Side-chain variants of a minibinder against an HPt domain-containing protein

The target is an HPt domain-containing protein from Steroidobacteraceae.

Target sequence: MASGPDELRAKMVQIAGRYIERVTREVVQLKTLVDNAASGNLDVVREIETLTHRMHGSGAMLQFHEISGCAGEMERLAASFVASGTVDQPRMVEALANLQTAIDKAVAARSAG

Starting binder sequence: SDDELAKEISNLFEELSGNYIDGTLEEMPAEGTGHPSSEGYKKFRDYHIAKISKLIDKLEKAGSKDPNIQLGLKSLREAKEWLES

Predicted starting complex, target first:
């Protein structure tokens, strides 16, 4: 029979799979939000902050450090735009591209395994 | 014991994943609703910081060398840091 620590590892692997499926869908939502942020609408930027906050923390918790880092950068940018009242949308586009790359790498790594 | 510690970590991870990844736990706000500054998120955050901190303390006192427990401890520390940020 599997030990408790072995079952913990198996549980974390299952949760990691659900996380990857979720962030793959959420990055599509983020692309739309980042496009809409060009208008300077701070409510859109707050939505970006909310999504990236969850991706950042959940990624860190599940050891997806590259996804977490890229999401955290987007979150920090979004927070700064809300605070300043001005949106630097090209910086957000660059951060999104980095996040997409990190997700693609994680998907590829899971498929190879 | 390592089995008991692992079960506690697993239960907390399932709770955290339900709230922050799946959004399925009805006993707590699914706020994930919230913008991080919302009242619902703040209550939810403070609740989990307390639970995570208590388990971290227990794990540090137990001193388990099991690699899966150590991974769980590392993950809980990262979750706590995130919630506090």
């Amino acid at each position: 029979m599997a030990s408790g620590p072995d079952e913990l590892r198996a549980k974390m692997v299952q949760i990691a799979g659900r996380y990857i499926e979720r962030v793959t869908r959420e990055v599509v939502q983020l692309k739309t939000l980042v496009d809409n942020a060009a208008s300077g609408n701070l409510d859109v930027v707050r939505e970006i902050e909310t999504l990236t906050h969850r991706m950042h923390g959940s990624g860190a918790m599940l050891q997806f450090h590259e996804i977490s880092g890229c999401a955290g950068e987007m979150e920090r940018l979004a927070a700064s735009f809300v605070a300043s009242g001005t949106v630097d949308q090209p910086r957000m586009v660059e951060a999104l591209a980095n996040l997409q790359t990190a997700i693609d790498k994680a998907v590829a790594a899971r498929s190879a395994g | 014991s390592d089995d008991e510690l692992a079960k506690e970590i697993s239960n907390l991870f399932e709770e955290l994943s339900g709230n922050y990844i799946d959004g399925t736990l009805e006993e707590m706000p699914a706020e994930g609703t919230g913008h991080p500054s919302s009242e619902g998120y703040k209550k939810f955050r403070d609740y989990h910081i307390a639970k995570i901190s208590k388990l971290i303390d227990k794990l540090e006192k137990a001193g388990s060398k099991d690699p899966n427990i150590q991974l769980g401890l590392k993950s809980l520390r990262e979750a706590k840091e995130w919630l506090e940020s």

All structures and outcomes here reflect a model's prediction of the interface, not a laboratory measurement.

The first mutant makes the edits I21->N and H35->Q in the starting binder, which is the parent until a better design replaces it. Binder I21 lies against target Y19, S58, M61 and L62, and binder H35 hydrogen-bonds to target E49. Predicted binding is about unchanged, so the edits are not kept. N21 retains a backbone hydrogen bond to target R22 and trades its packing for a hydrogen bond to S58, while Q35 has no stable partner. New packing of binder L25 on target R54 may offset the losses.

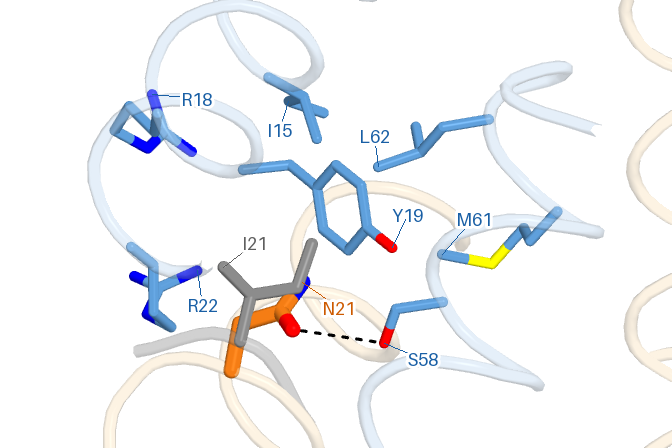
I21->N near target Y19, S58, M61 and L62, with the old side chain gray, the new one orange and target residues blue. Dashes in these pictures mark polar contacts in a single prediction; the discussion ignores those that don't recur across predictions.

N68->I replaces a helix 4 asparagine that hydrogen-bonds to the backbone of target P5 and rests against P5 and R9. Predicted binding stays level. The isoleucine touches target P5, L8 and R9, so added nonpolar contact may compensate for the hydrogen bond.

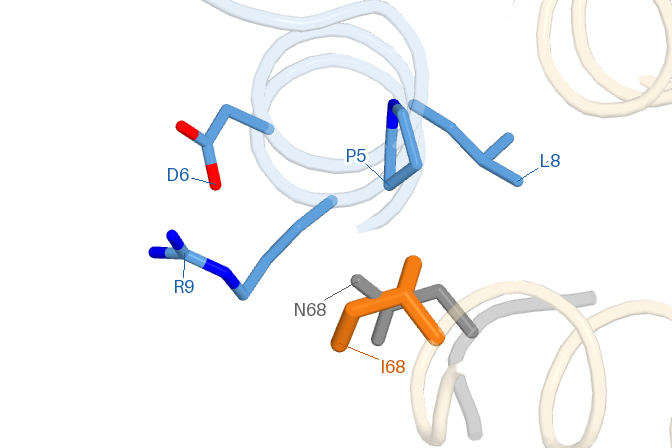
N68->I with target P5, D6, L8 and R9.

D66->A shortens a loop residue that sits against target P5. Predicted binding is sharply reduced, and the binder cannot be placed reliably. Aspartate often stabilizes the start of a helix, so D66 may help position helix 4, although no contacts are available to confirm this.

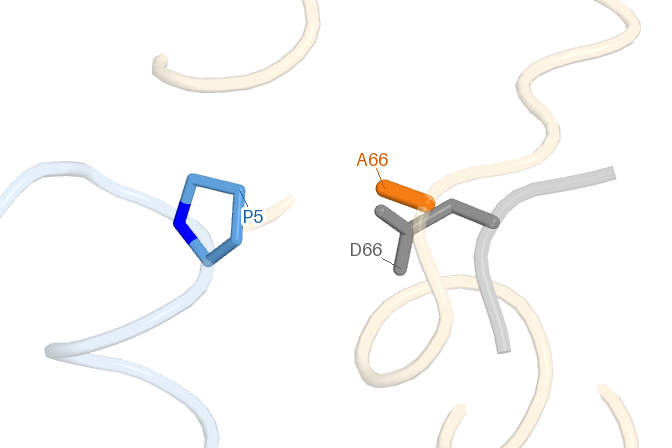
D66->A beside target P5.

The next mutant pairs D2->W with S75->Y. Binder D2 only grazes target P5, whereas S75, in helix 4, hydrogen-bonds to target Q63 and the backbone of M61. Predicted binding is much weaker. W2 remains peripheral, and Y75 exchanges the hydrogen bonds for packing on target M12 and Q63, while binder F13, S17 and L71 lose packing contacts. Crowding by the tyrosine is plausible, but neither edit is tested alone.

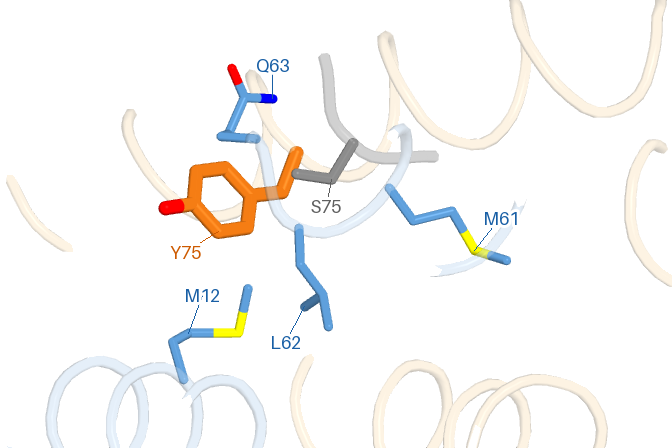
S75->Y with target M12, M61, L62 and Q63.

I9->G and S10->Y alter helix 1, where I9 rests on target L8 and S10 skims target L8 and K11. There is little change in predicted binding. G9 hardly reaches L8, but Y10 lies along target K11 and binder F13 now meets L8, which may make up the difference.

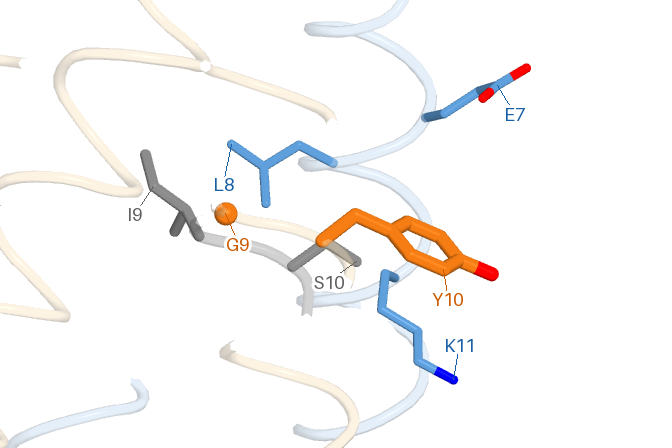
I9->G and S10->Y with target E7, L8 and K11.

D3->F and S75->D replace residues that hydrogen-bond to the target backbone, at G4 and M61 respectively; S75 also bonds to target Q63. Predicted binding is greatly reduced, with no dependable model of the complex. Aspartate cannot donate a hydrogen bond as serine does and is costly to bury, though the phenylalanine could also be responsible.

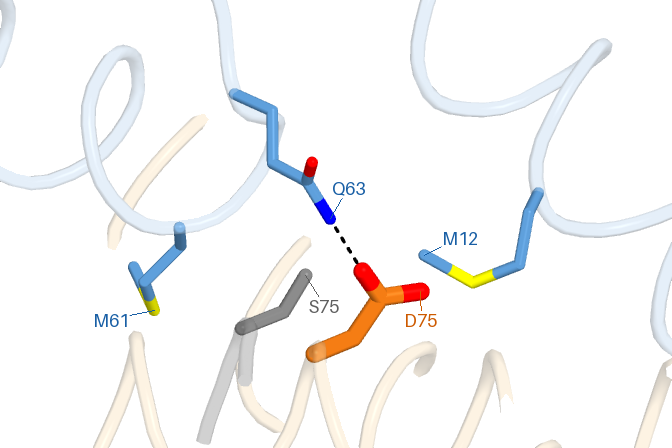
S75->D with target M12, M61 and Q63.

Y41->L is combined with N68->W. Y41, in helix 3, packs and hydrogen-bonds with target H53, and N68 contacts target P5 and R9. Predicted binding is essentially unchanged. L41 loses hold of the target, W68 packs only on R9, and binder H35 and P36 leave target E49 and H53. This edge of the interface appears to tolerate lost contacts.

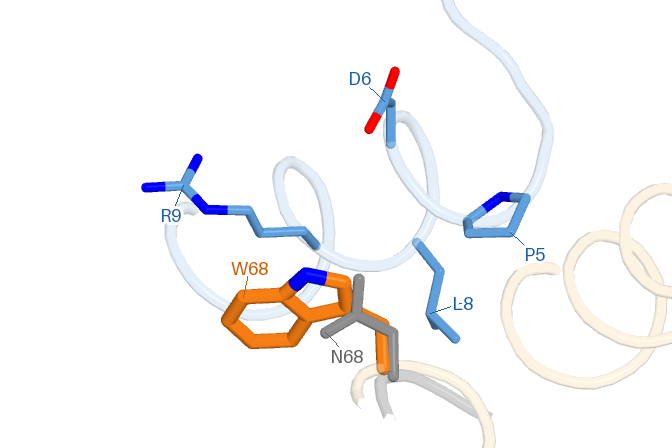
N68->W with target P5, D6, L8 and R9.

G23->K changes a loop residue that brushes target R22, and F44->M changes a helix 3 residue with no lasting target contact. Predicted binding is improved, and this mutant becomes the parent. K23 only skirts target R22 and R54, and M44 stays out of contact. However, binder L25 gains packing on target T50 and L51, and binder W82 on target M61, while binder I21, H35 and P36 give up contacts. The pair may act indirectly by shifting how the binder sits.

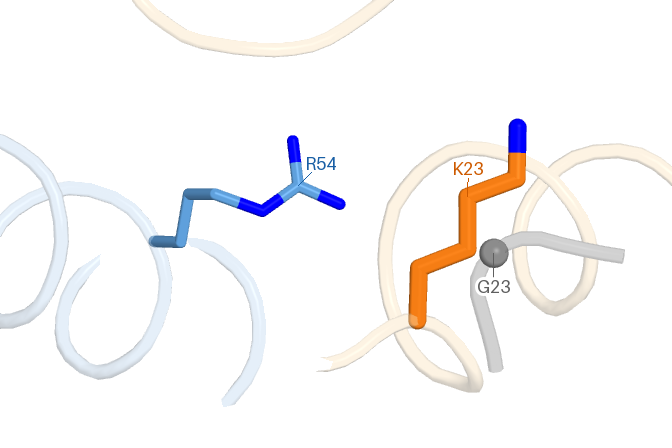
G23->K near target R54.

G34->Y adds an aromatic ring at a loop position that has no stable target partner. Predicted binding matches that of the new parent. The tyrosine just reaches target T50 and R54, probably too lightly to matter.

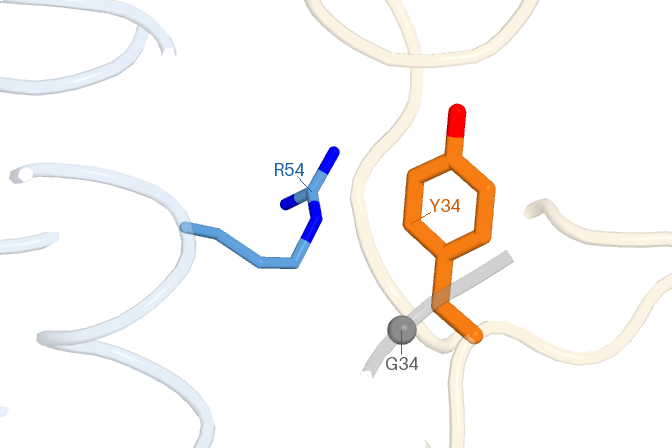
G34->Y near target R54.

H35->A trims the adjacent histidine, which in this parent no longer engages the target. Predicted binding is again about the same. The alanine is also out of contact, consistent with a dispensable side chain.

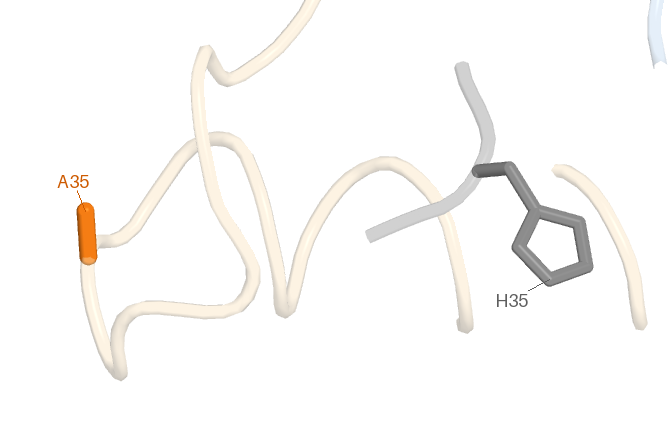
H35->A, with the old binder laid onto the new pose and no target residue close enough to draw.

S17->F comes with I69->V. In helix 1, S17 touches target I15 and hydrogen-bonds to R18; in helix 4, I69 packs against target P5. The mutant has weaker predicted binding. F17 reaches target I15, Y19 and L62 but loses the bond to R18, binder I21 loses Y19 and L62, and V69 only grazes target P5 and L8. The ring may compete with I21 for the same surface, and the shorter valine may also contribute.

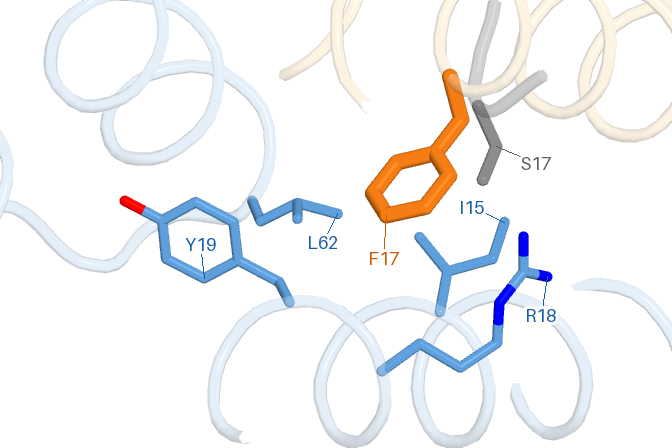
S17->F with target I15, R18, Y19 and L62.

S10->M and F13->L both fall in helix 1, where S10 lightly touches target L8 and K11 and F13 sits on target M12. Predicted binding holds steady. M10 spreads over target E7, L8 and K11, and L13 meets target M12 and M61. Leucine seems an adequate substitute for the ring, but the extra contacts bring no net gain.

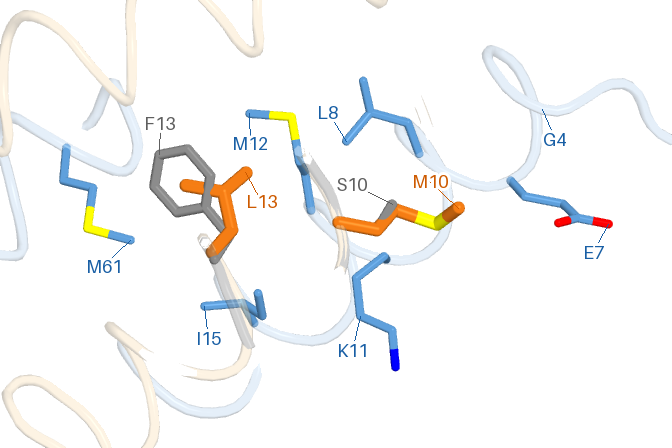
S10->M and F13->L with target E7, L8, K11, M12 and M61.

I9->R puts a charge where isoleucine packs against target L8. Predicted binding is far weaker, and no reliable bound arrangement emerges. Because glycine is tolerated here, at least alongside S10->Y, the likelier cause is a long, charged side chain in a nonpolar site rather than the missing isoleucine.

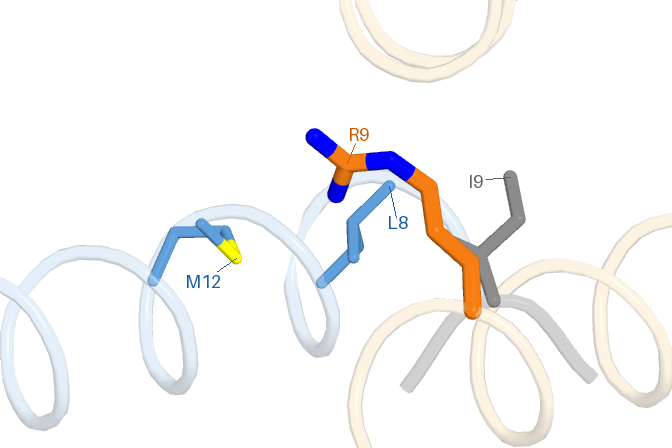
I9->R with target L8 and M12.

N19->A changes a helix 1 residue that makes no persistent target contact. Predicted binding is stronger, and the edit is carried forward. A19 makes no such contact either, so the interface does not explain the gain. Alanine's greater preference for helices may steady helix 1.

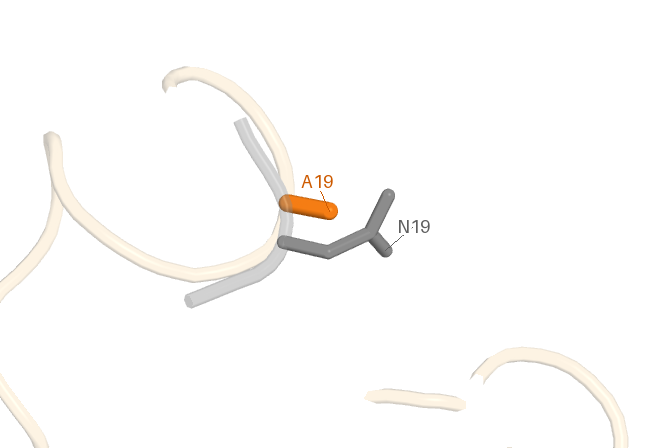
N19->A, with no target residue close enough to draw.

D3->L and A6->N lie near the start of helix 1. D3 hydrogen-bonds to the backbone of target G4, and A6 nestles among target G4, P5 and L8. A large reduction in predicted binding follows. L3 merely brushes target S3 and G4, and N6 keeps G4 and L8 but not P5. Binder D66 and I69 also lose P5, and binder N68 loses target R9. The bulkier asparagine may pry this corner open, although the lost hydrogen bond could matter too.

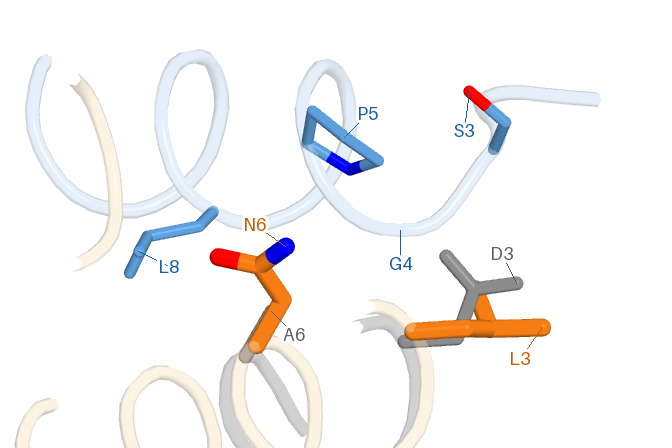
D3->L and A6->N with target S3, G4, P5 and L8.

D46->E lengthens a helix 3 side chain that does not engage the target. Predicted binding is effectively unchanged. E46 stays out of contact and keeps the same charge, and new hydrogen bonds elsewhere, from the binder L25 backbone to target E26 and from binder K74 to target Q63, bring no evident benefit.

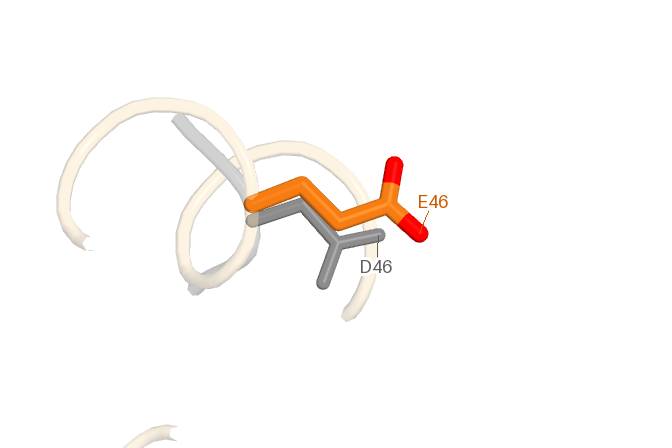
D46->E, with no target residue near enough to show.

E27->Q removes a charge from helix 2, at a position without steady target contact. This improves predicted binding, and the mutant becomes the parent. Q27 has no stable partner either, but binder D3, L25 and H35 gain packing on target G4, E47 and E49, respectively. Less negative charge may ease the approach to these target glutamates.

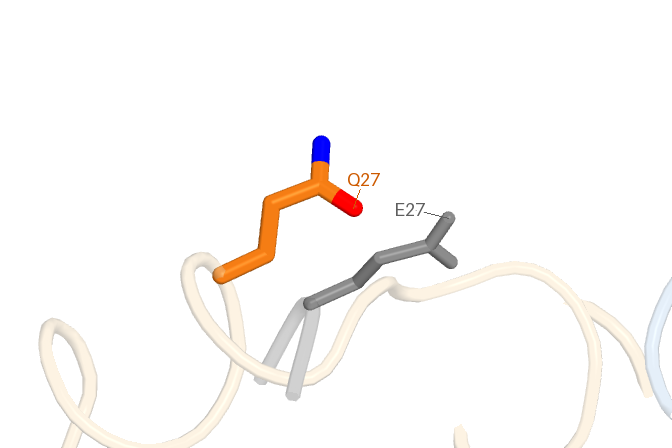
E27->Q, with the old binder laid onto the new pose and no target residue near enough to show.

F13->L is now paired with S17->A. F13 lies against target M12 and M61, while S17 touches target I15 and hydrogen-bonds to R18. Predicted binding is improved, and both edits are kept. L13 and A17 preserve the packing, though the serine's hydrogen bond is gone. Binder L71 gains target M12, binder S75 packs on target M61 but loses its bond to Q63, and binder I21 leaves M61. Smaller, helix-favoring side chains may let helix 4 settle closer. The earlier neutral mutant containing F13->L hints at a role for A17, but neither edit is isolated.

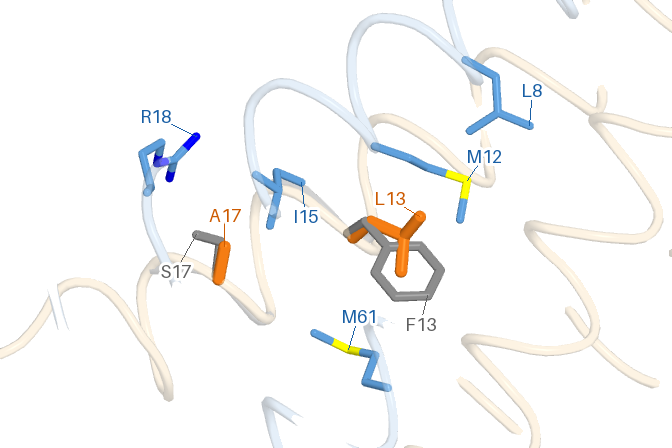
F13->L and S17->A with target L8, M12, I15, R18 and M61.

E26->Q neutralizes a residue in binder helix 2 that only grazes target Q29. Predicted binding is about unchanged, and the parent stands. Q26 has no lasting contact, suggesting that this charge matters little.

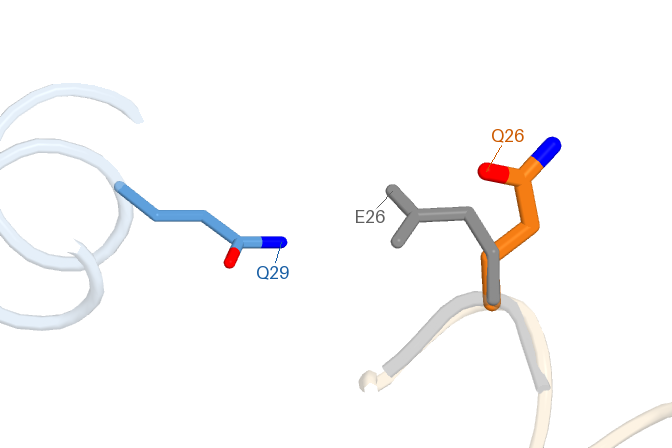
E26->Q near target Q29.

The best design carries F13->L, S17->A, N19->A, G23->K, E27->Q and F44->M. Its predicted binding is much stronger than that of the start, and its interface is modelled with confidence.

Final binder sequence: SDDELAKEISNLLEELAGAYIDKTLEQMPAEGTGHPSSEGYKKMRDYHIAKISKLIDKLEKAGSKDPNIQLGLKSLREAKEWLES

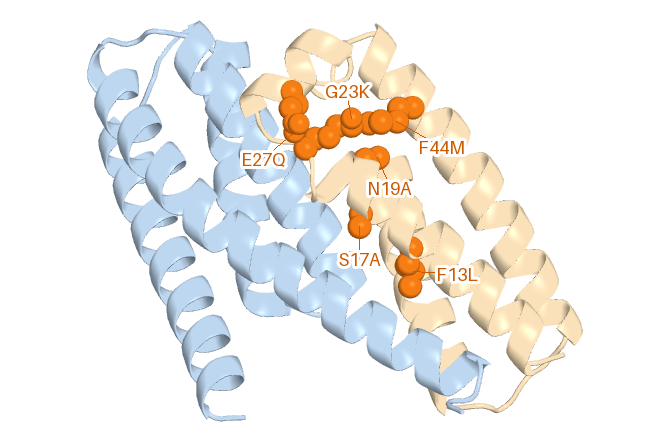
The final complex, with the target pale blue, the binder pale orange and side chains that differ from the start as orange spheres.

The predictions favor a compact, largely nonpolar face on binder helices 1 and 4. Binder L13, L16, L71 and A79 cover target M12 and M61, binder A17 and I21 meet target I15 and Y19, and binder W82 lies against target H53 and G57. Around target G4, P5 and L8, the favored arrangement keeps a small binder residue at 6, aspartates at 3 and 66, and isoleucines at 9 and 69, while position 68 accepts varied side chains. Binder S75 supplies a small hydrogen-bond donor for the target M61 backbone, and binder E14 and D22 provide acidic partners for target K11 and R18.

Away from the center, the predictions favor alanine at binder position 19 and a neutral residue at 27. They disfavor arginine at 9 and alanine at 66. On the less certain evidence of paired edits, they also disfavor bulk or charge at 75, larger side chains at 6 and 17, and hydrophobic replacements at 3. Overall, predicted binding benefits more from a close fit and indirect adjustments than from large side chains that add contacts.